# A helical minibinder against an aldehyde-activating protein

The binder covered a largely polar surface on an aldehyde-activating protein from a Rhodospirillaceae bacterium. A loop running into a short helix offered exposed backbone, threonine hydroxyls and a little hydrophobic surface, with a second loop and a basic helix nearby. Every structure and binding effect described here was predicted by a model, and none was measured.

Target: MRIDGRCHCGNLGFALETALTWETLRPRECDCSFCRAHAARCVSDPQGRAAIFVADPDRLVRYRFGLRTAAFLLCGNCGVYIGAWAEEEQGGFATLNLRATAHRDRPGAATSYGHETAEGRRARRRKRWTPAELRLGAAPPDAPGTA

Starting binder: SEKLREAIRRAEEVIRRLGEGDTDYDEMGAQVVQILKRFLPMKRLNRKLNKTYRLVMDAEFDPSLVAEARAVAQEALAILQHNLATGNEHSDNN

Predicted complex (target, then binder):
């Protein structure tokens, strides 16, 4: 299955390739104030692959808060949150926001991560987030949303 | 066929490791997905492999799930073995 997302103006997008069903992907609603403010529903597949497209890198916002172990990716033009990105020595990892996709109304389950240490959070993300590539200067391909 | 025999070996390995109390759930999950990628159109098998994957990945946080993960993996193995014996690699499209 391929899940395509983009921000409202088209500057940011992603493609997620996964062999998992929706029941197995289990969209997650993190209960932190940032994710709640965005009504975010994120998916990841550690056996999958993602590409994140940034047409104009000057309009990419990499927001960090809390433990500052990941960058939350927002469009600097339209404000849409597309997903979170972490980079380790072994490569990049992402969790992707379904709100930026045609699947924006698919239900998710509430999830809390507030108990984690910084290292515990990095370790979980290395294990459970999607191996991902951040492609600066590359426009999103065909998209399910509008711009 | 070679594709089915490889899938059977992977399923047997996952079942064996779960039975021995092996805790490398990430590797066992990866093995399940390798089977899943080869047989995506087979709905019954796909359903069992997805459930196996969910249980294996959850077992890191709840070891009581190991027995159910093993049982569901054995159901997937039985489907694979049946298809090998009958030659039905493509028969379960609906």
């Amino acid at each position: 299955m391929r899940i395509d997302g983009r921000c409202h103006c088209g500057n940011l997008g992603f493609a997620l390739e996964t062999a998992l069903t929706w029941e197995t992907l289990r969209p997650r609603e993190c209960d932190c104030s940032f994710c709640r403010a965005h009504a975010a529903r994120c998916v990841s597949d550690p056996q999958g692959r993602a590409a994140i497209f940034v047409a104009d890198p000057d309009r990419l916002v990499r927001y960090r808060f809390g433990l500052r172990t990941a960058a939350f990716l927002l469009c600097g033009n339209c404000g849409v949150y597309i997903g979170a990105w972490a980079e380790e020595e072994q490569g990049g990892f992402a969790t992707l926001n379904l709100r930026a996709t045609a699947h924006r109304d698919r239900p998710g389950a509430a999830t809390s991560y507030g108990h984690e240490t910084a290292e515990g959070r990095r370790a979980r993300r290395r294990k459970r987030w999607t191996p991902a590539e951040l492609r600066l200067g590359a426009a999103p391909p065909d998209a399910p949303g509008t711009a | 066929s070679e594709k089915l025999r490889e899938a059977i070996r992977r399923a047997e390995e996952v079942i064996r490791r779960l039975g021995e109390g092996d805790t490398d759930y990430d590797e066992m999950g990866a093995q399940v997905v390798q089977i899943l990628k080869r047989f995506l159109p087979m709905k019954r098998l796909n359903r069992k492999l997805n459930k196996t994957y969910r249980l294996v990945m959850d077992a890191e946080f709840d070891p009581s799930l190991v027995a159910e993960a093993r049982a569901v993996a054995q159901e997937a193995l039985a489907i694979l073995q049946h298809n090998l014996a009958t030659g039905n690699e493509h028969s379960d499209n609906n």

At the start, the binder's helix 3 lay along target residues L20 to R26 and reached K127 and R128. Helix 2 and the following loop touched the target's A19, Q47 and K127. Each mutant was built on the incumbent, the best design so far, and all changes were to the binder.

## 1. Mutant D26E, L36I, M57E

With D26E, L36I and M57E, predicted affinity fell steeply. In helix 2, D26 had rested against target K127 and L36 against target A19. In helix 3, M57 had packed against target R128 and hydrogen-bonded to it through its own backbone. No reliable binding arrangement emerged for the mutant. Glutamate might seem a natural partner for arginine, but it may have been a poor substitute for methionine's nonpolar surface. The starting design remained the incumbent.

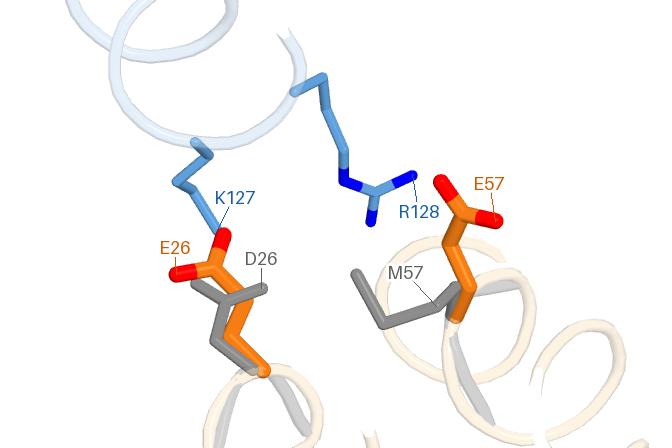
D26E and M57E are overlaid on the earlier pose near target K127 and R128, with old side chains gray, new ones orange and target residues blue. Here and below, any dashes link polar atoms that lie close in one sampled model; only those that persist from model to model count as bonds in the text.

## 2. Mutant R17M, M28I, N50Q

For this binder, R17M, M28I and N50Q were predicted to help binding. Positions 17 and 28, in helices 1 and 2, had no lasting target contact before or after. In helix 3, N50 had hydrogen-bonded to target T21 and T24. Q50 still engaged both, and also bonded to the backbone of target A19 and packed against L20. Its extra methylene plausibly carried the amide farther along the loop, although the change was not tested alone. All three changes were carried forward.

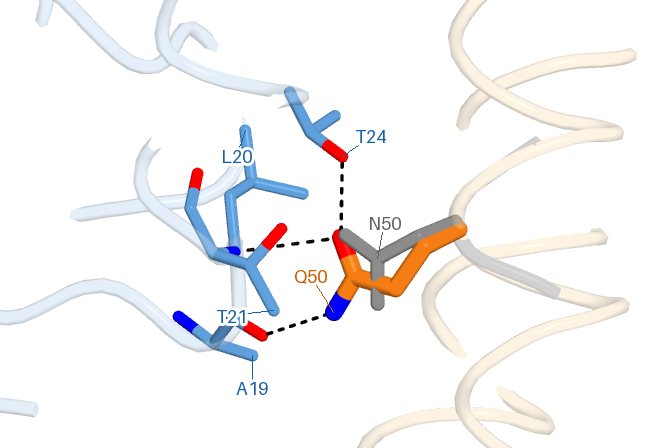
N50Q is shown with target A19, L20, T21 and T24.

## 3. Mutant L36Y, L40M, Y53R

The set L36Y, L40M and Y53R underperformed the incumbent by a wide margin in the prediction. L36 had by now drifted out of contact, but L40, in the loop after helix 2, lay against target A19, and Y53 of helix 3 covered target L20 and T24. The model could not place the mutant with confidence. Trading an aromatic ring for a flexible cation probably suited that small nonpolar patch badly.

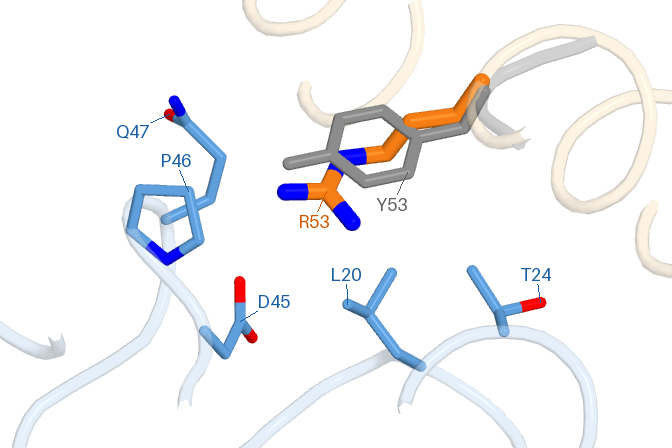
Y53R is overlaid on the earlier pose among target L20, T24, D45, P46 and Q47.

## 4. Mutant Y53R, F61P, A71R

Y53R, F61P and A71R seemed to hurt predicted binding severely. Again the ring over target L20 and T24 was removed, and no dependable complex resulted. Neither F61 in helix 3 nor A71 in helix 4 had held a target contact in the incumbent. The repetition cast suspicion on Y53R, though proline could also have distorted helix 3.

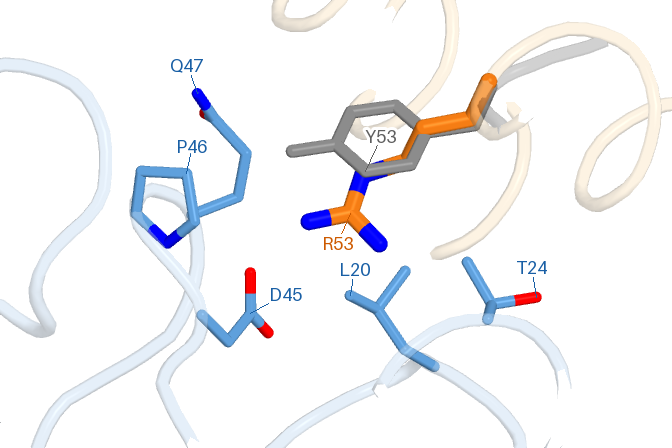
Y53R is superimposed on the earlier pose beside target L20, T24, D45, P46 and Q47.

## 5. Mutant V33D, Q50K, E60I

Carrying V33D, Q50K and E60I, the binder was modelled to bind far less well than the incumbent. V33 of helix 2 had packed against target Q47, Q50 had bonded along the target's A19–T24 stretch, and E60 of helix 3 had formed a salt bridge with target R128. The mutant's placement was uncertain. Lysine cannot accept hydrogen bonds as an amide does, isoleucine cannot pair with a charge, and aspartate is costly to bury, so any of the changes could have contributed.

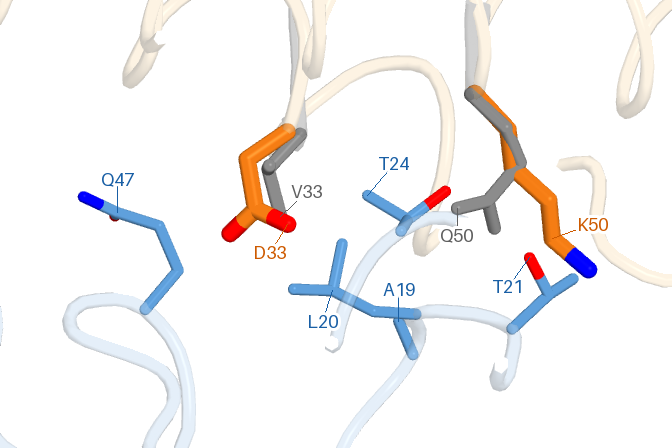
Q50K and V33D are overlaid on the earlier pose with target A19, L20, T21, T24 and Q47.

## 6. Mutant D26L, V33A, R54L

The predicted affinity conferred by D26L, V33A and R54L roughly equalled the incumbent's. L26 still lay against target K127, and A33 against target Q47. In helix 3, L54 kept arginine's packing on target T24 and R26, giving up a hydrogen bond to T24 but also removing a positive charge close to R26. Elsewhere, the binder's Y53 gained contact with target Q47, and F61 with target R128. Losses and gains may have cancelled, and the incumbent was retained.

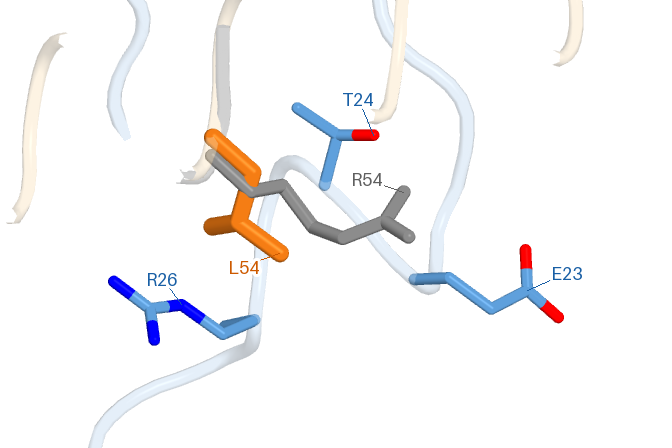
R54L is shown beside target E23, T24 and R26.

## 7. Mutant V14I, D22S, L36I

With V14I, D22S and L36I, computed affinity rose. Position 14 in helix 1 and position 22 in the following loop remained clear of the target. I36 packed against target A19, which L36 had ceased to touch consistently. The branched side chain may have fitted that methyl group better, although the other changes could have acted through the fold. L36I had also appeared in mutant 1, which suggested that it was not the main problem there. This mutant became the incumbent.

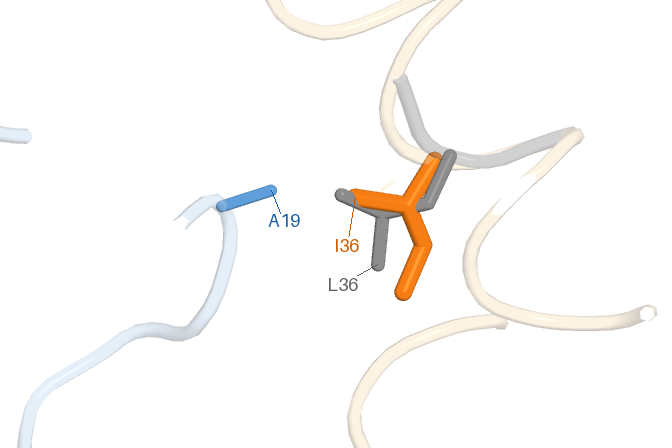
L36I is shown next to target A19.

## 8. Mutant D26S, Q50G, R54V

D26S, Q50G and R54V were predicted to hinder binding greatly. In the new incumbent, D26 touched target K127 and formed a salt bridge with R128, while R54 paired with target E23 and bonded to T24. The shorter residues could supply neither those charges nor Q50's amide, and no convincing complex was found. Since mutant 6 had tolerated leucine at 26 and 54, glycine at 50 was a likely culprit, though valine also suits helices less well than leucine.

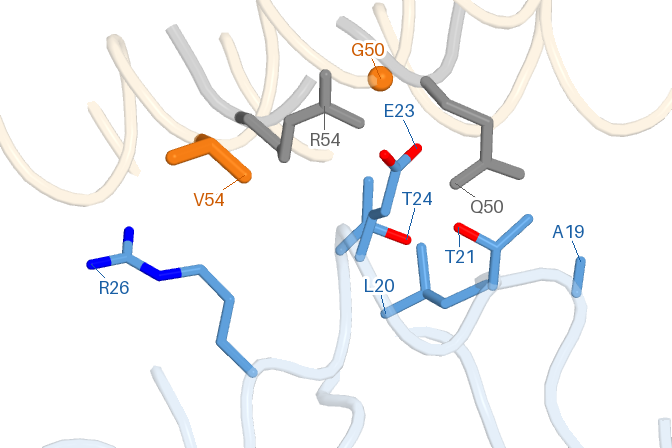
R54V and Q50G are shown with target A19, L20, T21, E23, T24 and R26.

## 9. Mutant I36R, Q50N, F61D

The combination I36R, Q50N and F61D fell far below the incumbent in predicted binding, with no trustworthy placement. I36 had packed against target A19, whereas F61 had only grazed target R128. Returning to N50 shortened the amide's reach along the target loop, but the starting design had docked with that residue. The new charges therefore seemed likelier to have upset the complex, particularly an arginine facing the nonpolar A19.

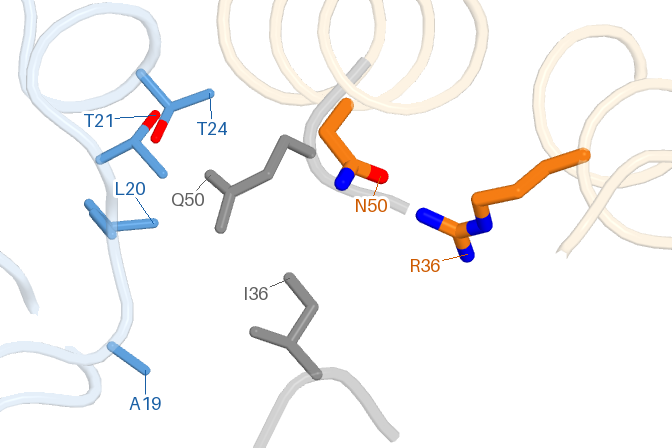
Q50N and I36R are shown near target A19, L20, T21 and T24.

## 10. Mutant D26G, L40R, Q50K

D26G, L40R and Q50K appeared very damaging to modelled binding, and the mutant found no definite position on the target. Glycine removed the side chain that had met target K127 and R128, and may have loosened helix 2. Arginine replaced a leucine that brushed target A19. As in mutant 5, lysine displaced the amide bonded to the target's backbone, consistent with a preference for a neutral donor and acceptor at 50.

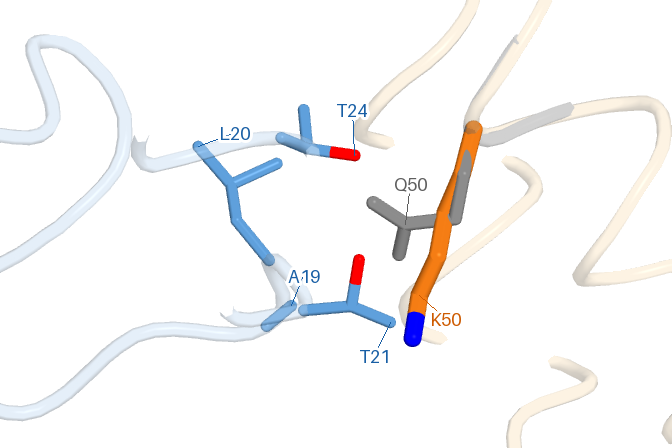
Q50K is overlaid on the earlier pose with target A19, L20, T21 and T24.

## 11. Mutant M42N, Q74E, E89D

Bearing M42N, Q74E and E89D, the binder outperformed the incumbent in predicted binding. Positions 42 and 89 lay in loops and 74 in helix 4, and none held a target contact before or after. The contacts thus did not explain the gain, which may have come from the binder's conformation or its added negative charge. All three changes were kept.

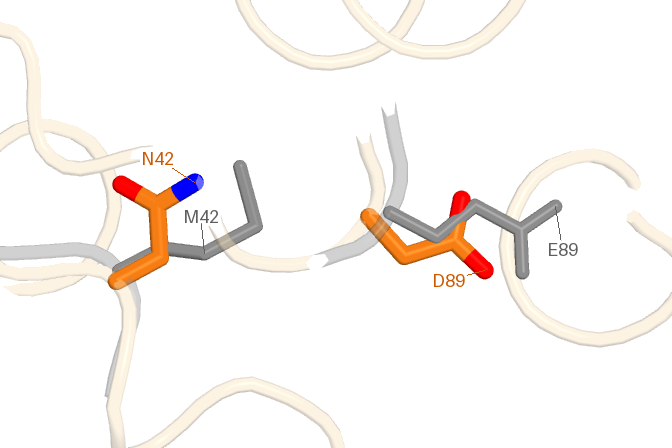
M42N and E89D are shown, with no target residue close enough to draw.

## 12. Mutant R38L, A67P, Q81E

The expected affinity conferred by R38L, A67P and Q81E trailed the incumbent's. Neither old nor new residues engaged the target at 38 in helix 2, or at 67 and 81 in helix 4. Any cause was presumably indirect. Proline lacks a backbone hydrogen-bond donor and could have disturbed helix 4.

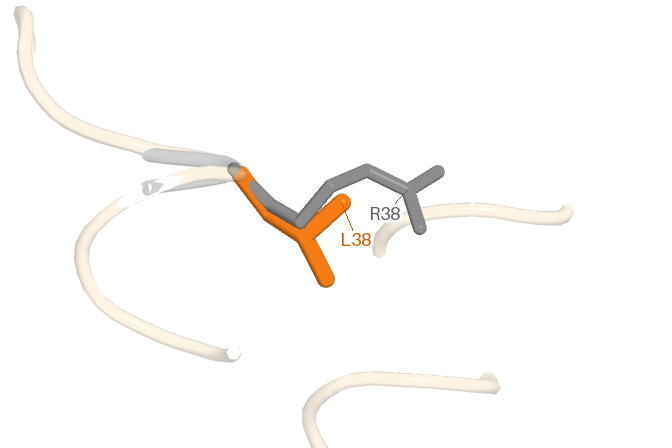
R38L is shown, with no target residue within drawing distance.

## 13. Mutant A59S, A67P, Q81E

With A59S, A67P and Q81E, predicted affinity dropped. Position 59 sat in helix 3, between interface residues, but like the other two it made no sustained target contact as either residue. The recurrence of A67P and Q81E pointed toward that pair without separating them. Proline remained the more natural suspect.

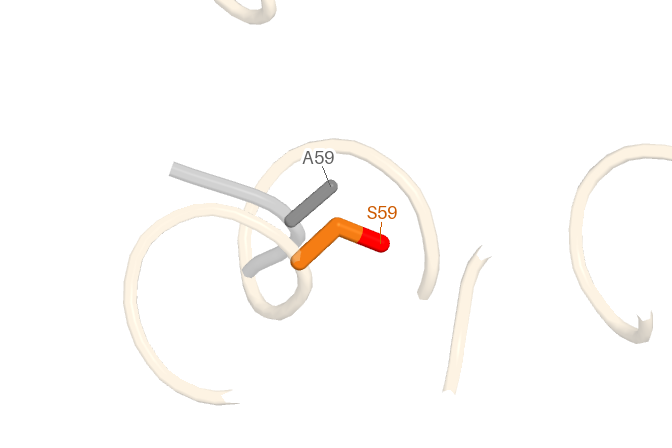
A59S is shown, with no target residue near enough to include.

## 14. Mutant Y53F, M57L, E60R

Y53F, M57L and E60R strongly hindered binding in the model, which gave no credible complex. Phenylalanine preserved the ring that had covered target L20 and T24, and leucine kept a nonpolar side chain where M57 had met target R128. E60R was more drastic, putting a positive charge where glutamate had bridged to target K127 and R128. Repulsion was the simplest explanation, but the two conservative changes could not be cleared.

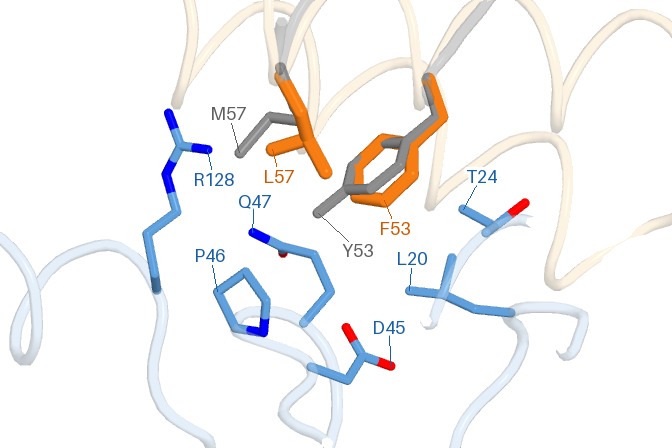
Y53F and M57L are overlaid on the earlier pose with target L20, T24, D45, P46, Q47 and R128.

## 15. Mutant V33I, D58F, E60V

The set V33I, D58F and E60V was computed to underperform the incumbent badly, and its docking was unresolved. Isoleucine added bulk where V33 had met target Q47. The other changes stripped helix 3 of the carboxylates that paired with target R26, from D58, and with K127 and R128, from E60. Nonpolar replacements probably left this basic surface without suitable partners.

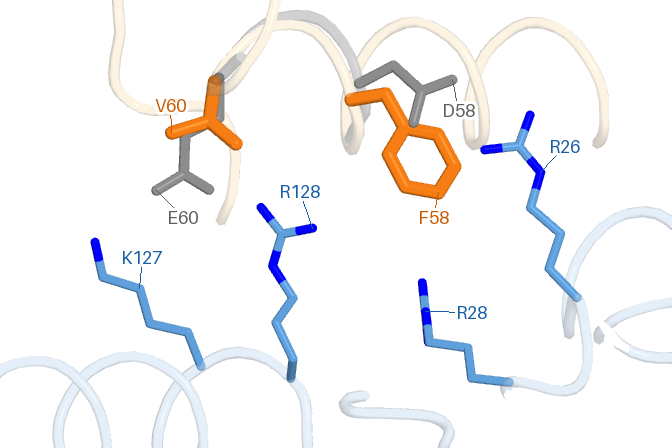
D58F and E60V are overlaid on the earlier pose near target R26, R28, K127 and R128.

## 16. Mutant R54E, E60D, F61V

R54E, E60D and F61V seemed to weaken predicted binding greatly, although the mutant still docked. E54 gained a salt bridge with target R26 but lost arginine's pairing with E23, its hydrogen bond to T24 and its packing across all three. The shorter D60 reached target R128 but no longer K127, and V61 lost phenylalanine's glancing contact with R128. A new ion pair apparently did not repay these losses, and E54 may also have been repelled by target E23.

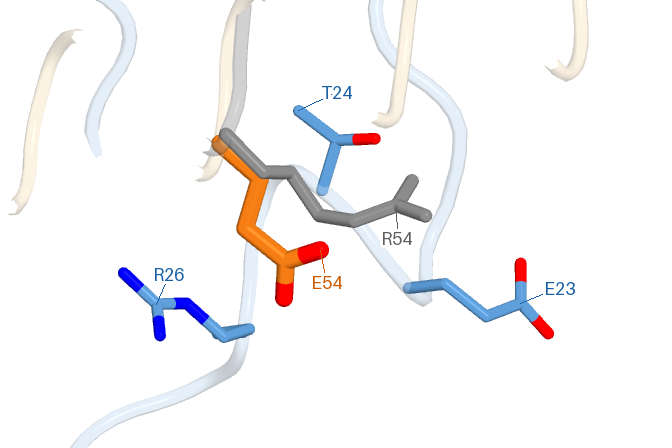
R54E is shown with target E23, T24 and R26.

## 17. Mutant L40F, Y53Q, M57Y

Carrying L40F, Y53Q and M57Y, the binder fell well short of the incumbent, with a large drop in predicted affinity and no secure placement. Rigid rings replaced the aliphatic side chains lying against target A19 and R128 and may have crowded those sites. Glutamine offered less nonpolar surface than Y53 had presented to target L20 and T24. The individual effects could not be separated.

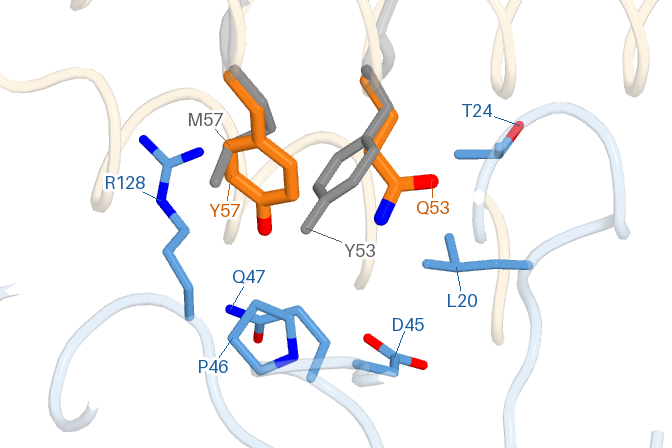
Y53Q and M57Y are overlaid on the earlier pose with target L20, T24, D45, P46, Q47 and R128.

## The resulting design

Mutant 11 was the best overall, with a confidently modelled interface and far better predicted binding than the start. It carried V14I, R17M, D22S, M28I, L36I, M42N, N50Q, Q74E and E89D. Of these, only I36 and Q50 contacted the target.

Final binder: SEKLREAIRRAEEIIRMLGEGSTDYDEIGAQVVQIIKRFLPNKRLNRKLQKTYRLVMDAEFDPSLVAEARAVAEEALAILQHNLATGNDHSDNN

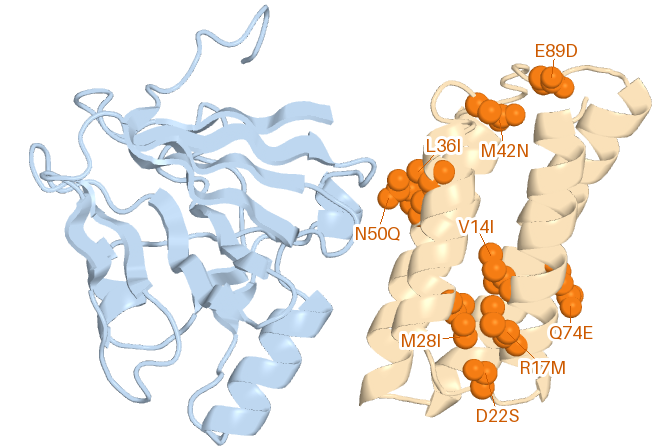
The final complex is shown with the target pale blue, the binder pale orange and side chains that differ from the start as orange spheres.

## What the target wanted from a binder

The predictions favored an interface carried mainly by helix 3. A long, neutral amide at 50 bonded to the backbone of target A19 and T21 and to T24, while tyrosine at 53 covered target L20 and T24. Position 54 suited a side chain that packed across target T24 and R26, with arginine also reaching E23 and leucine tolerated in one combination. Methionine at 57 lay against target R128, and the acids D58 and E60 paired with target R26, K127 and R128.

From helix 2 and its loop, the models favored aliphatic residues at 36 and 40 against target A19, and a small nonpolar residue at 33 against target Q47, whose backbone accepted a hydrogen bond from the binder's K37. Aspartate at 26 met target K127 and R128, though leucine also preserved the K127 packing.

The predictions argued against charges at the nonpolar contacts, lysine or glycine at 50, loss or reversal of the acids on helix 3, and proline within helices. Because changes always came in groups, these preferences remained inferences about combinations rather than separate verdicts on each residue.